Side-chain swaps in a nanobody against a PilZ domain protein

The target, a PilZ domain-containing protein from Paremcibacter congregatus: MEAMSKKSITTLDRNARKSIRQSVLLGAVIEAGDYEFNCKAYNLSLGGVRLKLNLPLALNSMVKTSVKGSDFLQAQVVWVDKGFIGLSFAHSPEEVAKCLGELGARLPKS

The starting binder, a 113-residue nanobody: EVQLVESGGGVVQPGGSLRLSCVASRIISSNEKMAWYRQTPGNQRDWLATIFIGNATAYADSVKGRFTVSRDNAKNTVYLQMNSLRPEDTALYYCRDFDYGYWGQGTLVTVSS

The site on the target runs from a set of strands (N60, M62, K64, Q74, Q76, S88, F89) through a loop (A90, H91, S92) to a helix (E94, E95, K98). Every structure and binding effect described here is computed, and none is measured. Residues are numbered sequentially along each chain, without an antibody numbering scheme. Swaps are always in the binder, and each variant is compared with the parent sequence, the best design up to that point.

What does Y59L do? This CDR2 tyrosine hydrogen-bonds to target Q74 through its backbone.

Result: The predicted effect is neutral, and the parent sequence stays. Leucine keeps the bond, which needs no aromatic ring.

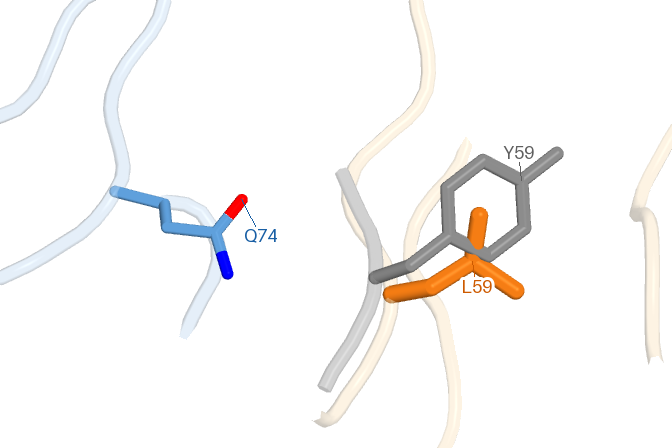
Y59L beside target Q74, with the old side chain in gray, the new one in orange and target residues in blue. Throughout, dashed lines are the polar contacts of just the one model drawn; the text counts only contacts that most of the models share.

How does T57Y fare? T57, also in CDR2, only grazes target M62.

Result: The modelled interface holds level, so threonine remains. Tyrosine likewise just brushes M62, suggesting that its extra bulk finds little to rest against.

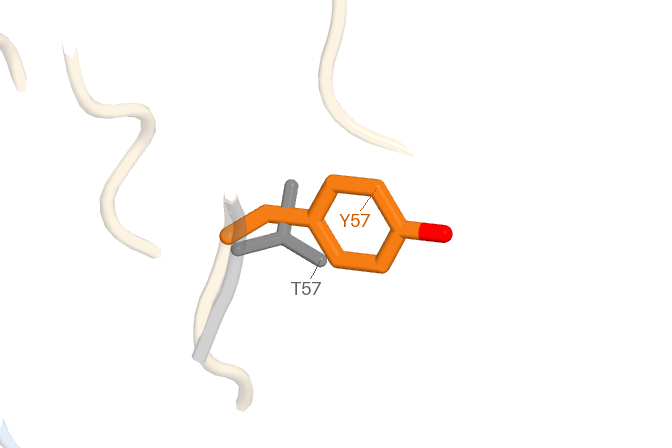
T57Y, with no target residue near enough to be drawn.

What about F52Y/F98Y, which adds a hydroxyl to each ring? F52 in CDR2 lies against target M62, Q76, S88, F89 and A90, while F98 in CDR3 covers target A90, H91 and S92.

Result: The modelled interface deteriorates, and the pair is dropped. No reliable bound arrangement emerges, and this variant cannot separate the two swaps.

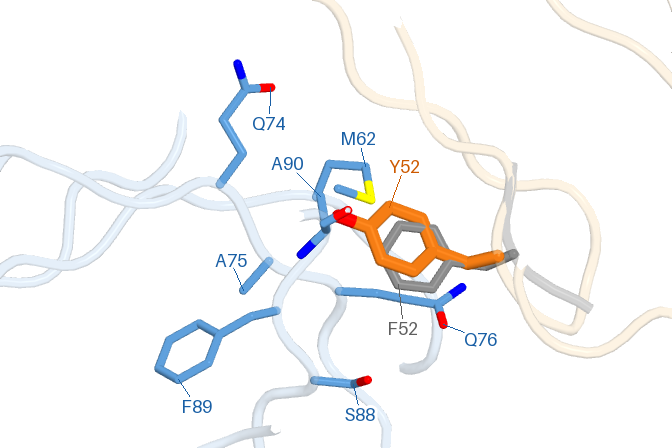
F52Y, overlaid on the parent pose, among target M62, Q76, S88, F89 and A90.

What happens with F52Y alone, at that same contact with the target's strands and A90?

Result: The predicted effect is negative, and phenylalanine stays. The placement is again uncertain, so this swap is enough to unsettle the model. The hydroxyl may be crowded, or buried without a hydrogen-bond partner.

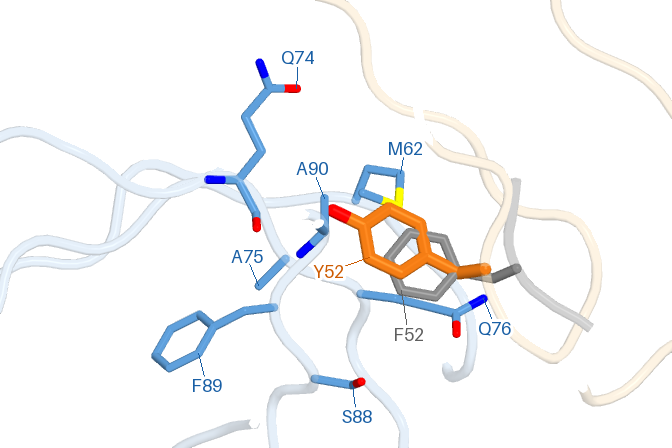
The single swap F52Y, overlaid on the parent pose, near target M62, Q76, S88, F89 and A90.

Does Y59Q matter? It puts a flexible polar side chain on the residue whose backbone meets target Q74.

Result: The modelled interface is essentially unchanged, and Y59 is retained. The bond persists with glutamine as it does with leucine, so the main chain appears to do the work here.

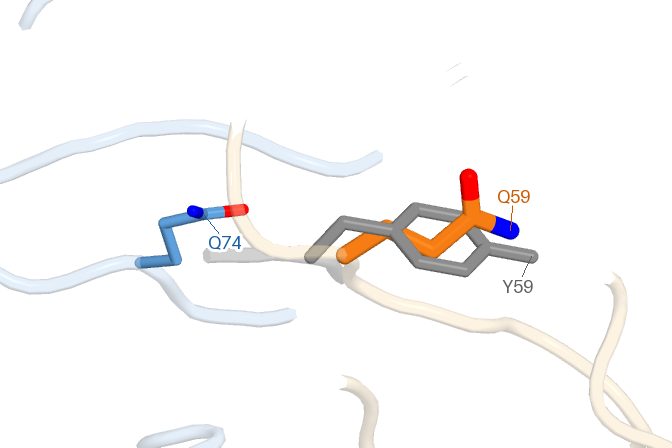
Y59Q next to target Q74.

What follows from F98L? It replaces the ring over target A90, H91 and S92 with a smaller, still nonpolar group.

Result: The modelled interface improves greatly, and this variant becomes the parent sequence. Leucine rests on S92, touching less of the target than phenylalanine does. The contacts alone do not explain the gain, though a compact side chain may fit more comfortably against the loop.

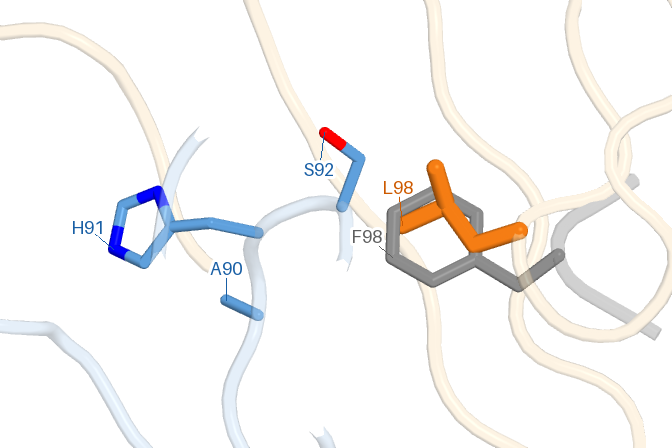
F98L against target A90, H91 and S92.

How does I53A/A56G play out? Both swaps trim CDR2, where I53 skims target Q76 and A56 sits against target M62 and Q76.

Result: The predicted effect is positive, and both are carried forward. A53 has no lasting contact, while the backbone of G56 hydrogen-bonds to Q76. Less bulk may let the main chain approach the strand, but neither swap can be credited separately.

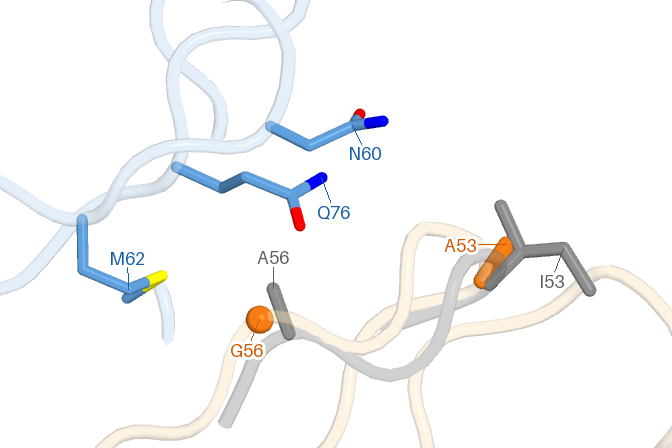
I53A/A56G near target N60, M62 and Q76.

What does L98Y bring? In the current parent sequence, the leucine touches target H91 and S92.

Result: The modelled interface deteriorates sharply, so leucine stays. Tyrosine contacts A90, H91 and S92 and hydrogen-bonds to the A90 backbone, but the bond from binder G56 to target Q76 disappears. A ring here may shift the binder at the expense of CDR2, a reminder that added local contacts need not help the whole.

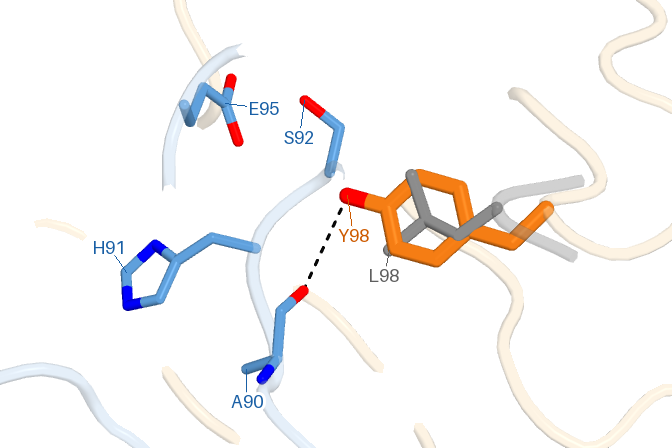
L98Y beside target A90, H91, S92 and E95.

And T50L/L98Y? T50 in CDR2 rests on target A90 and hydrogen-bonds to its backbone, while L98 lies on target H91 and S92.

Result: The predicted effect is strongly negative, and neither swap is kept. The binder has no dependable placement. Leucine cannot supply threonine's hydroxyl, but L98Y is damaging by itself, so the cost of T50L is unknown.

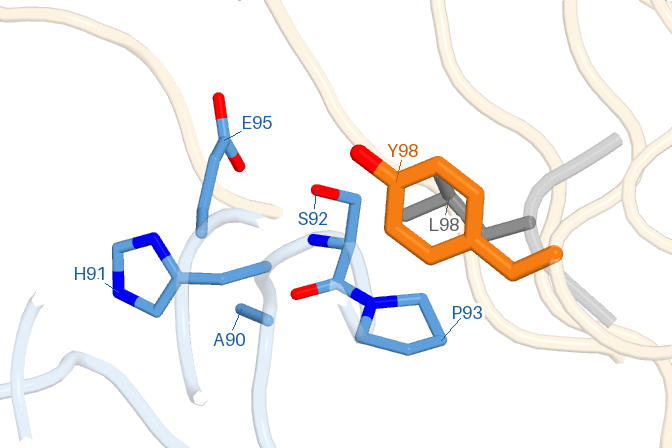
L98Y, from the T50L/L98Y variant, near target A90, H91, S92, P93 and E95.

Where does F52Y/A58Y lead? F52 spans the patch from target M62 to A90, and the small CDR2 residue A58 sits against target Q74.

Result: The modelled interface deteriorates badly, with no convincing pose, and the parent sequence stands. F52Y is already unfavorable alone. A large ring at 58 might add crowding, but that swap is not isolated.

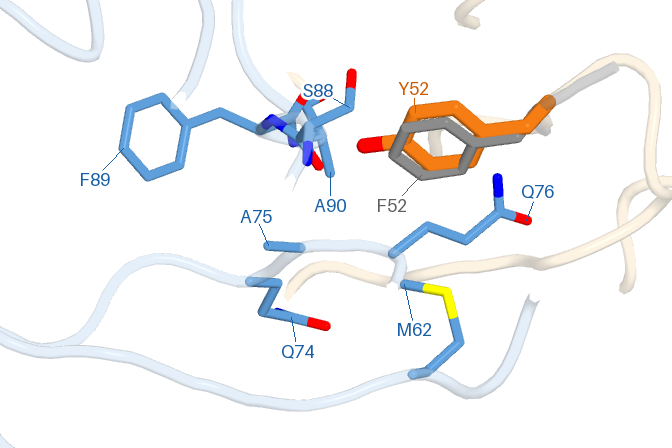
F52Y, from F52Y/A58Y overlaid on the parent pose, near target M62, Q74, Q76, S88, F89 and A90.

What if position 52 becomes small and polar, with F52S? The ring being replaced covers target M62, Q76, S88, F89 and A90.

Result: A strongly negative predicted effect rules out the swap. The model settles on no clear arrangement. Serine probably leaves this patch uncovered, giving up the benefit of burying nonpolar surface.

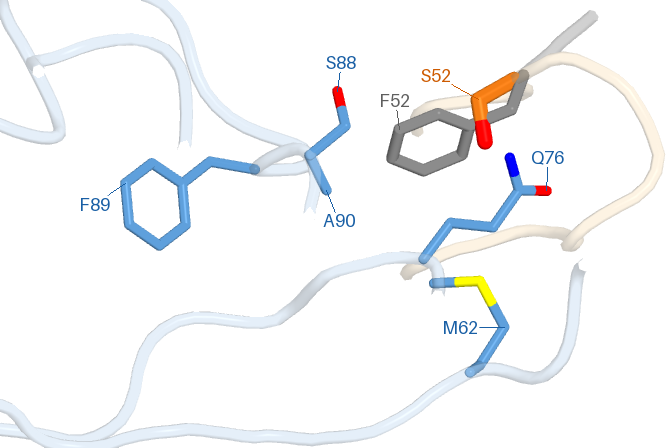
F52S, overlaid on the parent pose, facing target M62, Q76, S88, F89 and A90.

What comes of K33N/R96M? K33 in CDR1 hydrogen-bonds to target S88 and the backbone of target F89, and R96 in CDR3 forms a salt bridge with target E94.

Result: The modelled interface deteriorates severely, and both original residues stay. No trustworthy pose is found. Asparagine is shorter than lysine and methionine has no charge, so both polar attachments may be lost, though their shares cannot be told apart.

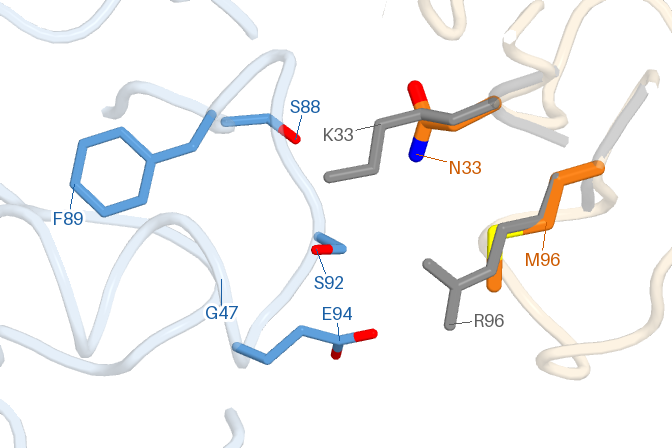
K33N/R96M, overlaid on the parent pose, near target G47, S88, F89, S92 and E94.

How does F52M compare? It trades the rigid ring on target M62, Q76, S88, F89 and A90 for a flexible nonpolar chain.

Result: The modelled interface improves, and M52 joins the parent sequence. Methionine keeps those contacts except F89, and the backbone bond to target Q76 passes from binder G56 to A53. It plausibly molds to the patch, offering coverage that serine lacks without tyrosine's bulk and hydroxyl.

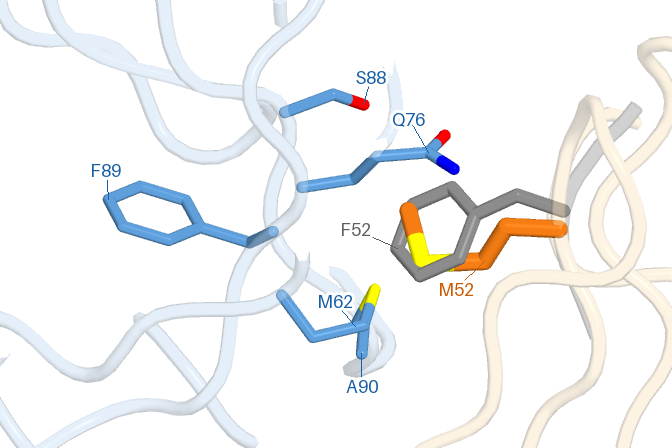
F52M among target M62, Q76, S88, F89 and A90.

What is the effect of G54E? This CDR2 glycine makes only glancing contact with target N60.

Result: The predicted effect is negligible, and glycine remains. Glutamate does settle against N60, but a contact at the rim, probably exposed to water, seems to add little.

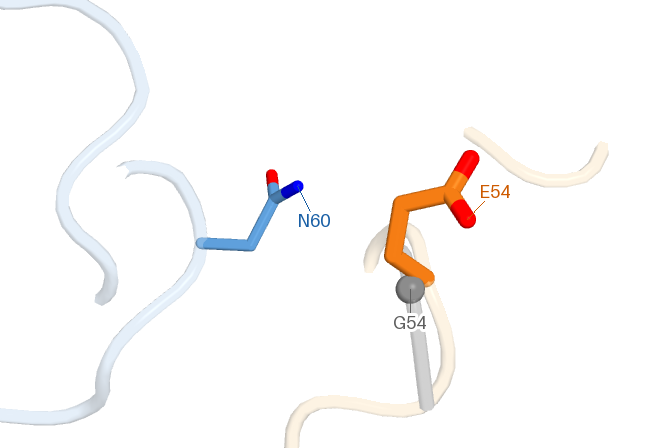
G54E beside target N60.

What does T50S/G56T change? T50 touches target A90 and bonds to its backbone, while G56 now only brushes target M62 and Q76.

Result: The predicted effect is negative, so the pair is set aside. S50 preserves both interactions with A90. T56 leans on M62 and hydrogen-bonds to Q76 and the N60 backbone. These contacts do not account for the decline, and either swap could be responsible.

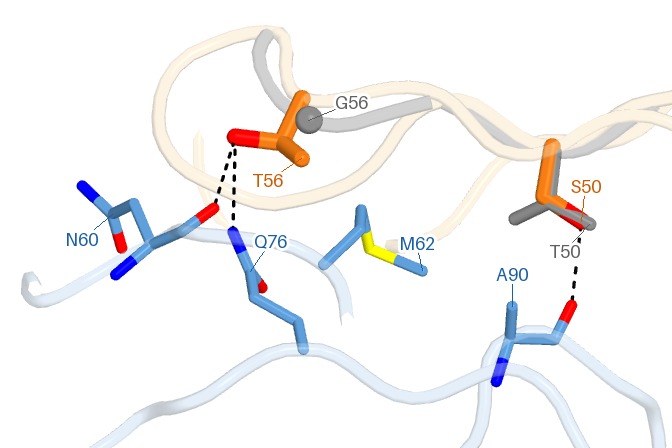
T50S/G56T with target N60, M62, Q76 and A90.

What happens with R96G, which removes the side chain that pairs with target E94?

Result: The modelled interface deteriorates markedly, and arginine stays. Glycine makes no stable contact, and a new hydrogen bond from binder framework Q44 to target K98 does not compensate. The lost salt bridge is the likely cause, although glycine may also loosen the backbone.

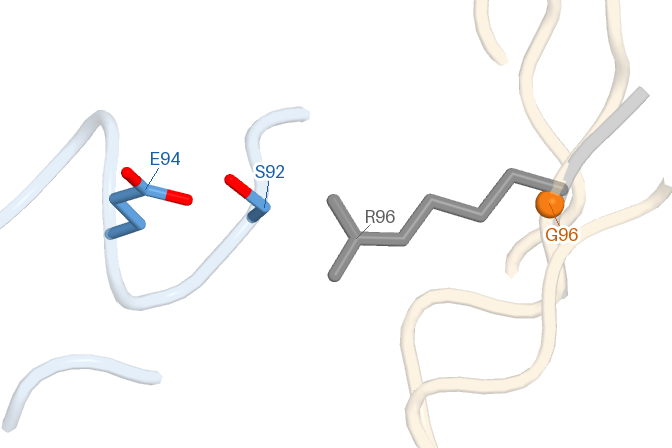
R96G near target S92 and E94.

How does R96L behave? It offers a sizeable nonpolar group in place of the charge facing target E94.

Result: Here too the predicted effect is strongly negative, and the swap is discarded. Leucine finds no steady partner, though binder framework W47 picks up contact with target E95. Taken with glycine, this suggests that the position needs arginine's charge and reach, beyond mere bulk.

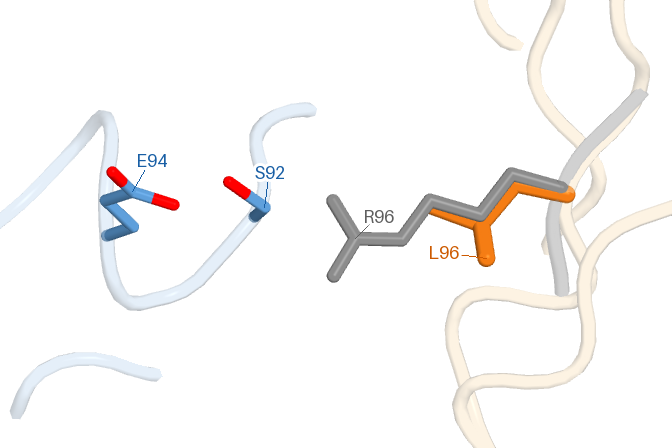
R96L near target S92 and E94.

What about K33R/L98T? K33 bonds to target S88 and the target F89 backbone, and L98 rests on target H91 and S92.

Result: The modelled interface deteriorates, leaving the parent sequence in place. R33 bonds to the backbones of F89 and H91 but gives up S88, and T98 touches only S92. Binder M52 gains contact with F89, while A53 loses its bond to target Q76. The rearranged bonds or the thinner loop coverage could each contribute.

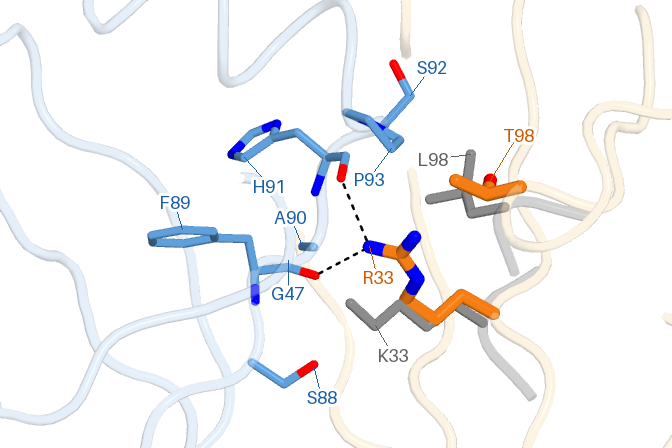
K33R/L98T near target G47, S88, F89, A90, H91 and S92.

What does M52I do? It puts a branched side chain of similar size where methionine meets target M62, Q76, S88 and A90.

Result: The predicted effect is strongly negative, and methionine is retained. Isoleucine keeps M62 and Q76 but misses S88 and A90. Being shorter and branched close to the backbone, it probably cannot span the patch.

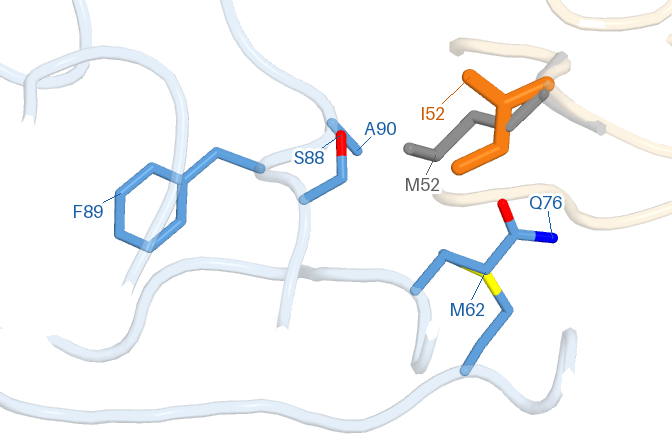
M52I facing target M62, Q76, S88, F89 and A90.

The best design overall carries F52M/I53A/A56G/F98L. Its modelled interface is much better than the starting one, and the pose is predicted with confidence.

Its sequence: EVQLVESGGGVVQPGGSLRLSCVASRIISSNEKMAWYRQTPGNQRDWLATIMAGNGTAYADSVKGRFTVSRDNAKNTVYLQMNSLRPEDTALYYCRDLDYGYWGQGTLVTVSS

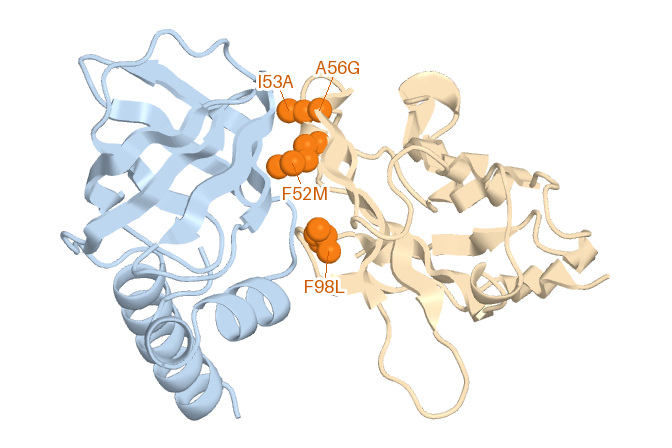
The final complex, with the target in pale blue, the binder in pale orange and the side chains that differ from the start as orange spheres.

So what does this target want? The predictions favor a long, flexible nonpolar side chain at binder position 52, across target M62, Q76, S88 and A90. Methionine does best and phenylalanine is workable, while tyrosine, serine and isoleucine are to be avoided. At 98, against target H91 and S92, they favor leucine over an aromatic ring. At 96 they favor arginine paired with target E94, and penalize the uncharged replacements tried.

Small residues at 53 and 56 are favored as a pair, with the CDR2 backbone bonding to target Q76. Binder K33, bonded to target S88 and F89, T50 on target A90 and A58 on target Q74 are sensible to keep, although they are changed only in combinations. Binder framework Y37 and W47 meet target E95 and H91 respectively and are untested, as is binder K64, which sits near the like charge of target K64. Positions 54, 57 and 59 tolerate the swaps tried, but offer no predicted gain.